Client: The target is a sigma-70 family RNA polymerase sigma factor, possibly just one domain of it.

Target sequence: MGNKRMNISDFTKSEIEVLESECNFTPDENELFLLRAQNFTLEQSAERMNISSKTAYRINIKIKNKIRKVIFKSCP

Starting minibinder: SEEEEEEEIERRIRIERRIIRVLRRLIRILRRKNSPGEEEIIEMYEEIVERLREREESGEIVDEIDFIFPLLLLKLVEYELNELEDEIDEAQ

Predicted structure:
């Protein structure tokens, strides 16, 4: 079973630091991003953040869109 | 050492060439699929391929201090290719 989604835990520490500095995450986005980078599942992250799974899913989509935008804009 | 530096340069060239190969495959699959609304994505991938080819010709890969964005790009396009290939396999 392969991971079909972008998995933030696959990024190195340096990559995470660059994304954190460049993506302009909101506070909720930044909290979820860091939890995902620590390999918490979306459900575990939602529970820790005291938000619904649907809210965590929506925030995660915003995070992935910001990451794609920064990578495509910053790469040659 | 000089050997370690040469190996790193060769590694960086291989990574950017791999990005180009993955992007060309993405473009080919998207064009065959011919789905409405995907033209902008195809144009973006083509622009990235052209910029990477220019970097190789100019030697910017060799002079780059930080190679972090090409590494991020490779991870992104490989995941997008895997998603697209899985989507096609599931449709069959």

Where is the site?

Consultant: The binder's third helix lies across target F11, V18, L19 and I71, with charged E15 and R68 alongside. Its second helix meets target F72 and P76. All structures and outcomes here are computed, with a prediction model's rating of the interface behind each effect.

Client: What does E90P do to the binder?

Consultant: It scores level with the start, which remains the parent sequence, the best so far. Neither residue holds a steady target contact, and this near the chain's end, proline probably has little helix to disrupt.

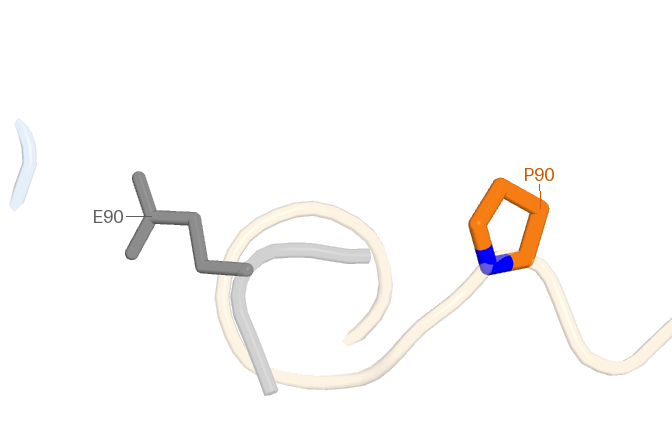
E90P, with no target residue close enough to draw; close-ups show old side chains gray, new ones orange and target residues blue. In every panel, a dashed line is a polar contact in that particular model; the text counts only contacts that most of the models share.

Client: And Y45I, L73V, L76E and Y79W together?

Consultant: That scores below the parent sequence, and the model cannot place it reliably. Binder L73 and L76 both lean on target I71, so shortening one and charging the other may weaken that hydrophobic patch, though no single substitution can be blamed.

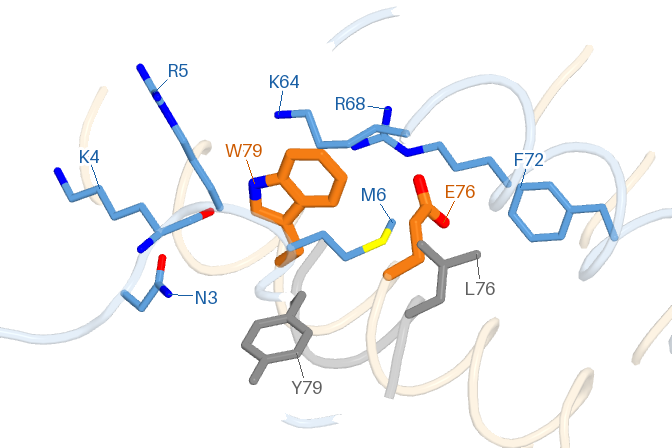
Y79W and L76E overlaid near target M6, K64 and R68.

Client: What about R51V, L72H, E80D and E90D?

Consultant: The score hardly moves, so we keep the parent sequence. The pose shifts, and H72 trades leucine's packing on target F11, E15, L19 and I71 for a hydrogen bond to E15. D80 preserves the salt bridge to target R68, while positions 51 and 90 stay peripheral.

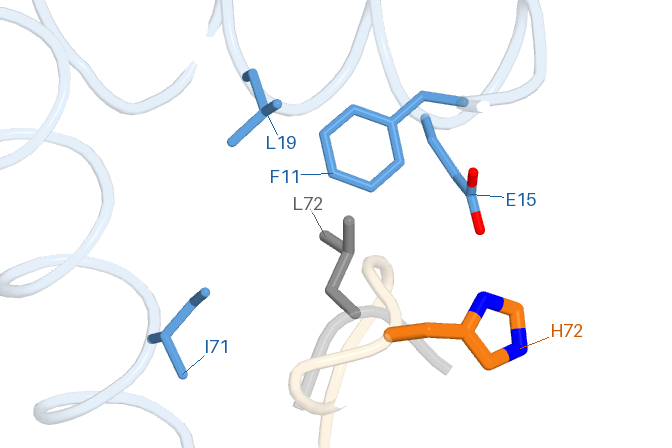
L72H beside target F11, E15, L19 and I71.

Client: How do F69Y and L76M fare?

Consultant: They tie with the parent sequence and are left behind. Tyrosine's hydroxyl adds a hydrogen bond to target E22, but the ring loses target V70. Methionine covers target R68 and I71 as leucine does, suggesting that another flexible hydrophobic residue can serve there.

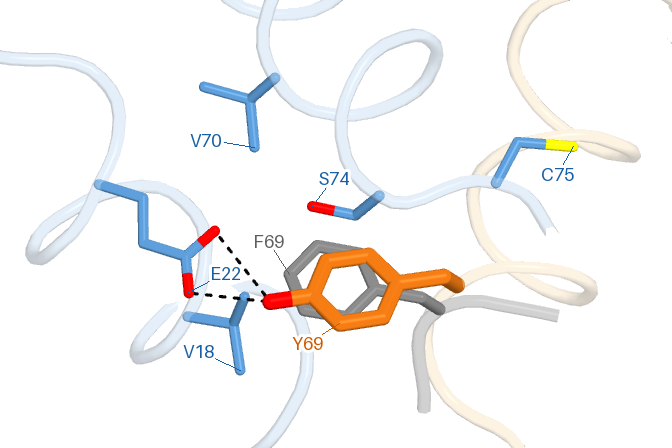
F69Y among target V18, E22, V70 and S74.

Client: Take Y45F, L72V, L76R and D86G.

Consultant: By the model, this variant is less likely to bind, and its placement is uncertain. Valine may be too short to span the target patch from F11 to I71, and R76 would put a positive charge beside target R68. Both explanations are guesses.

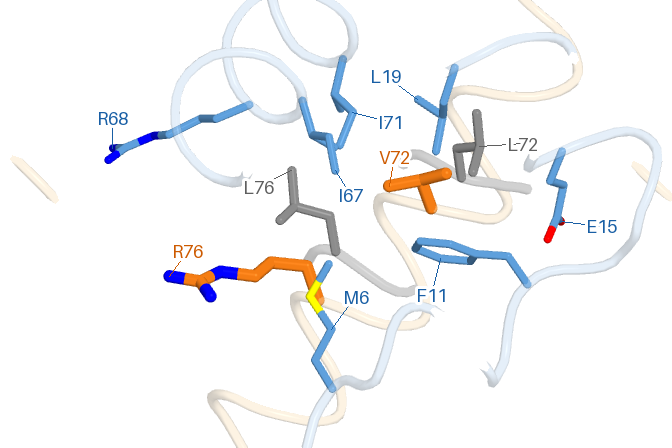
L72V and L76R with target F11, L19, R68 and I71.

Client: What happens with Y79K and E80A?

Consultant: There is no real change, and neither is kept. K79 rests against target M6, which tyrosine only grazes. Alanine gives up the salt bridge to target R68, so that bridge looks dispensable, unless the lysine compensates.

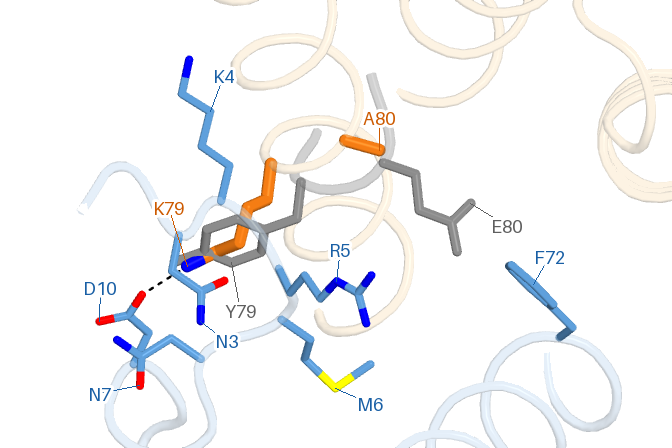
Y79K and E80A near target R5, M6 and F72.

Client: And Y45P with K75R?

Consultant: The pair scores below the parent sequence, with no dependable pose. Proline could break the second helix at position 45. Arginine might also disturb the fit of binder K75, which bonds to the target's D10 backbone, lies on F11 and pairs with E15.

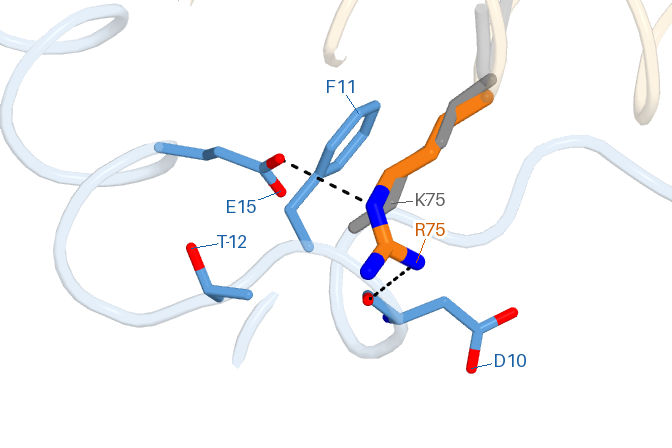
K75R beside target D10, F11, T12 and E15.

Client: What does a round with I61L and Y79W give?

Consultant: It scores far above the parent sequence and replaces it. Position 61, in a binder loop, has no steady target contact either way. Where tyrosine only brushes target M6, tryptophan packs against M6 and K64. Its larger ring plausibly buries more surface, but the substitutions are not separated, and Y79W also appears in the earlier variant with L76E that falls short.

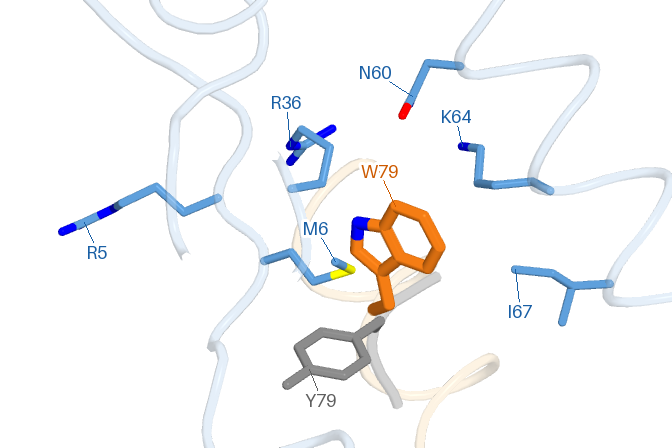
Y79W overlaid among target M6, R36, K64 and I67.

Client: What about L72I alone?

Consultant: The model rates it more likely to bind, and it becomes the parent sequence. Isoleucine keeps target E15, L19 and I71 but releases F11. Further along, binder L76 moves from target I71 to K64, E80 also meets K64, and W79 reaches target R36. The branched side chain may seat the helix better.

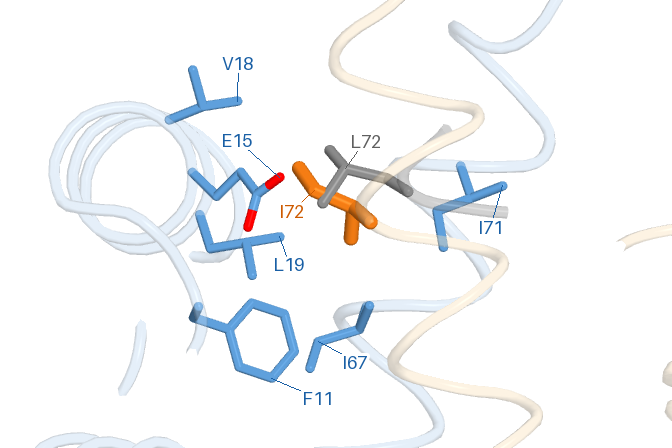
L72I among target F11, E15, L19 and I71.

Client: How about E40R, I48Q, F69I and P70L?

Consultant: Together they score above the parent sequence, and all are carried forward. Q48 trades packing on target F72 for a hydrogen bond to the target's P76 backbone, while binder Y45 takes up F72. I69 leaves phenylalanine's contacts, including target V18 and V70, for I71 and P76, and L70 moves from target C75 to P76. R40 has no steady contact. A closer grip on the target's tail may explain the gain, but the credit belongs to the group.

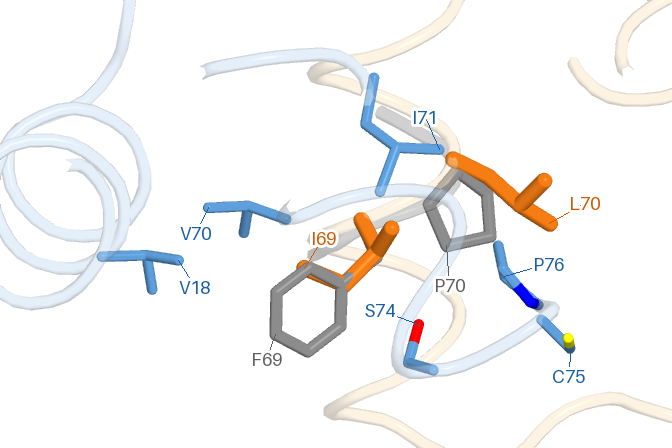
F69I and P70L near target V18, I71, C75 and P76.

Client: And I41V, I68V, L73M and L81Q?

Consultant: This set scores below the parent sequence, in a shifted pose. V41 loses target R68, and polar Q81 loses target M6. V68 gains packing around target E15 and V18, and M73 adds target C75, but binder Q48 and I69 let go of P76. Losses at both ends of the site may outweigh those gains.

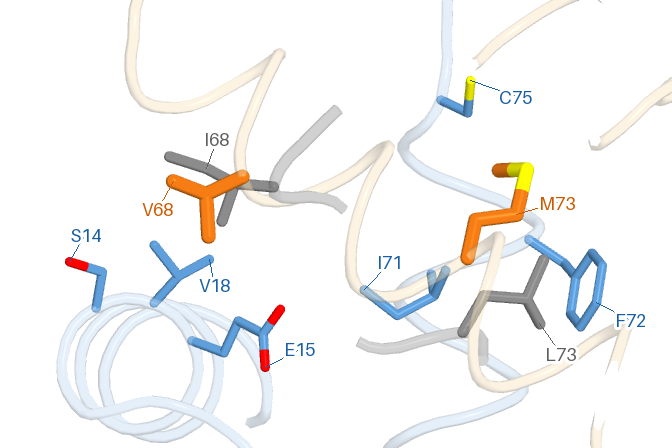
I68V and L73M with target E15, V18, I71 and C75.

Client: What comes of I72V with E83W?

Consultant: It is far less likely to bind, by the model, which finds no convincing placement. Valine trims a side chain that touches target E15, V18, L19 and I71. Bulky tryptophan removes binder E83's salt bridges to target R36 and K64 and its hydrogen bond to N60. Either change could be responsible.

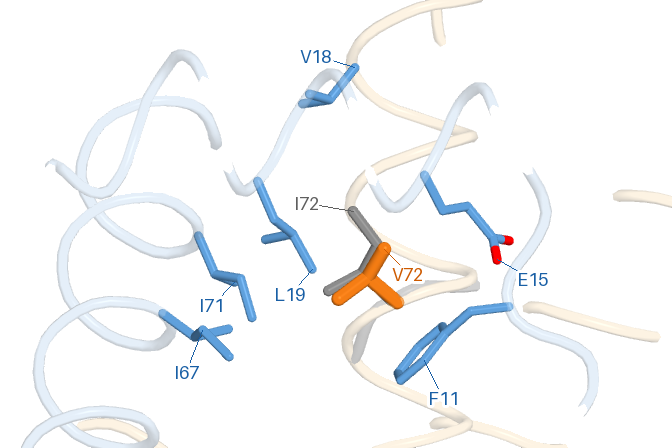
I72V among target E15, V18, L19 and I71.

Client: Consider M44V and I69M.

Consultant: They score about even, leaving the parent sequence in place. V44 still touches target F72, and M69 holds target I71 while swapping P76 for V70. Both positions seem to accept different hydrophobic shapes.

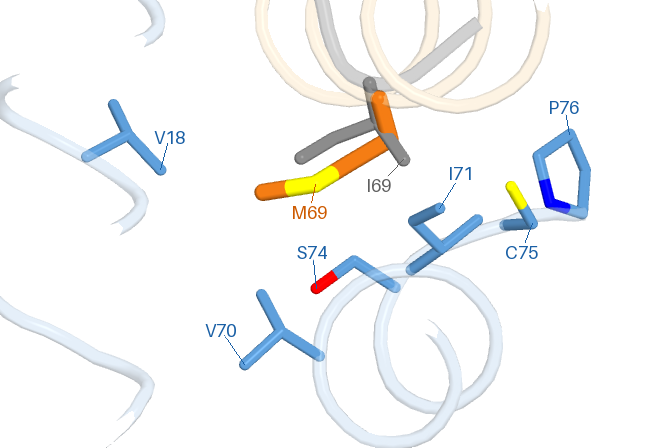
I69M near target V70, I71 and P76.

Client: What about I65R and D66E?

Consultant: The pair makes no clear difference and is dropped. R65 forms a salt bridge to target E22 where isoleucine has no steady contact, and E66 stays on target P76. A bridge at the rim may add little because water competes for both charges.

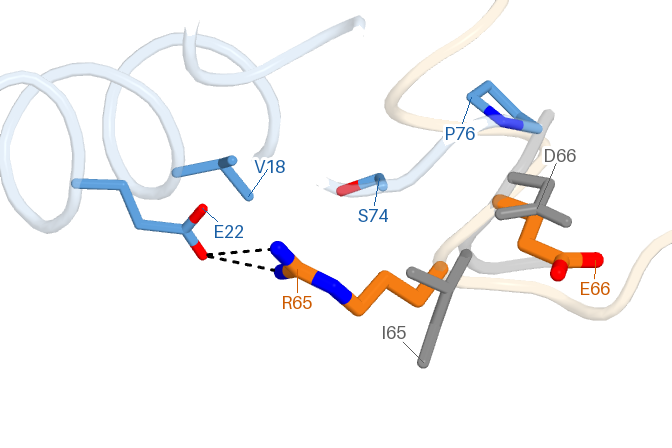
I65R and D66E near target E22 and P76.

Client: And E85D?

Consultant: It matches the parent sequence and is not adopted. Neither acid holds a steady target contact, and the rearrangements around target R5 and I8 appear inconsequential.

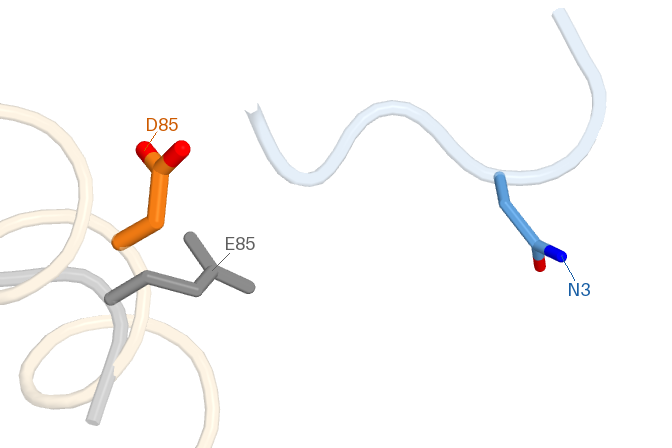
E85D near target N3.

Client: How does E83I compare?

Consultant: By the model it is about as likely to bind, so the parent sequence stands. The links to target R36, N60 and K64 disappear, and I83 lies against target K4 and R5 in a shifted pose. Losing those links is therefore unlikely to be the whole story for I72V with E83W.

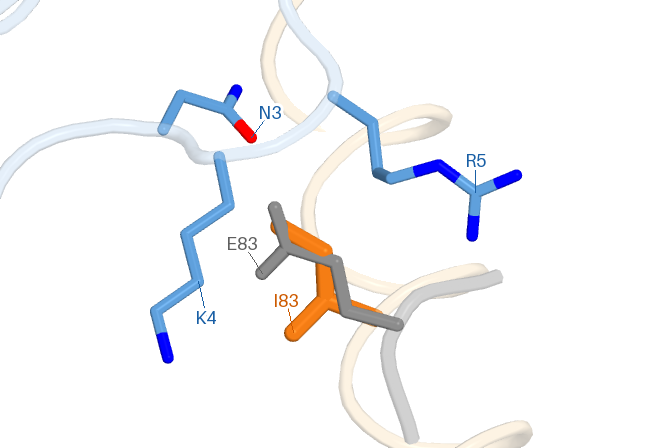
E83I overlaid near target N3, K4 and R5.

Client: What do K75R and E78D do?

Consultant: They score below the parent sequence. Arginine retains the bonds to target D10 and E15 but loses packing on I8 and S9. The shorter D78 no longer reaches target M6 or I8, and several binder contacts with target P76 vanish. A looser hold on the target's N-terminal loop is a plausible cause, though neither substitution is isolated.

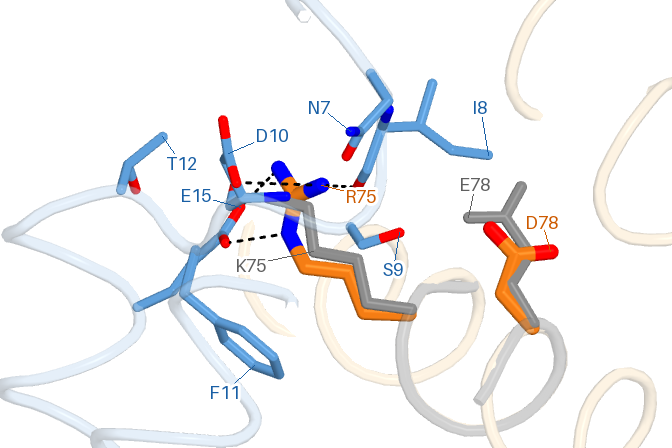
K75R and E78D along target I8, D10, F11 and E15.

Client: Which design comes out best overall?

Consultant: The one carrying E40R, I48Q, I61L, F69I, P70L, L72I and Y79W. It scores far above the start, with a confidently predicted interface.

Final sequence: SEEEEEEEIERRIRIERRIIRVLRRLIRILRRKNSPGEERIIEMYEEQVERLREREESGELVDEIDFIILLILLKLVEWELNELEDEIDEAQ

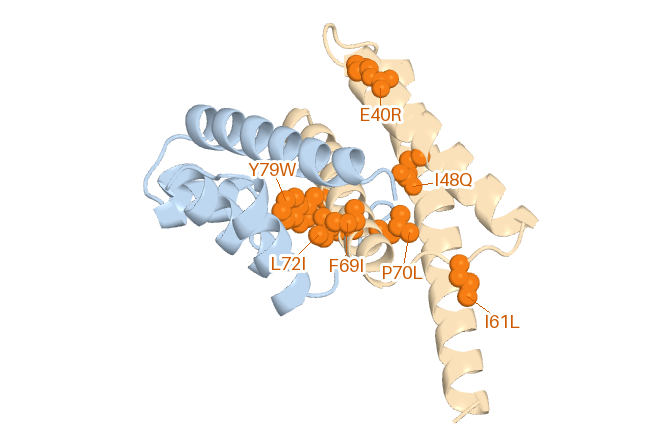
The final complex, with the target pale blue, the binder pale orange and side chains that differ from the start as orange spheres.

Client: So what does this target want from a binder?

Consultant: The predictions favor a helix with a hydrophobic face. Isoleucine at binder 72, against target V18, L19 and I71, is the only gain traced to a single substitution. Tryptophan at 79 arrives with the large gain and ends up among target I8, F11, F33, R36 and I67. Leucines at 73 and 76 complete that face.

Around it, they favor keeping binder K75, paired with target E15, and E78 and L81, which lie on the target's N-terminal loop. At the other end, binder Y45 covers target F72, while I69, L70 and hydrogen-bond donors such as Q48 hold target P76. The salt bridges from binder 80 and 83 look replaceable, and adding one from 65 brings no evident benefit.

The changes to be wary of are valine at 72, a charge at 76, arginine at 75 and replacing Y45. Each appears only in variants that score lower, but always alongside other substitutions, so these remain suspicions.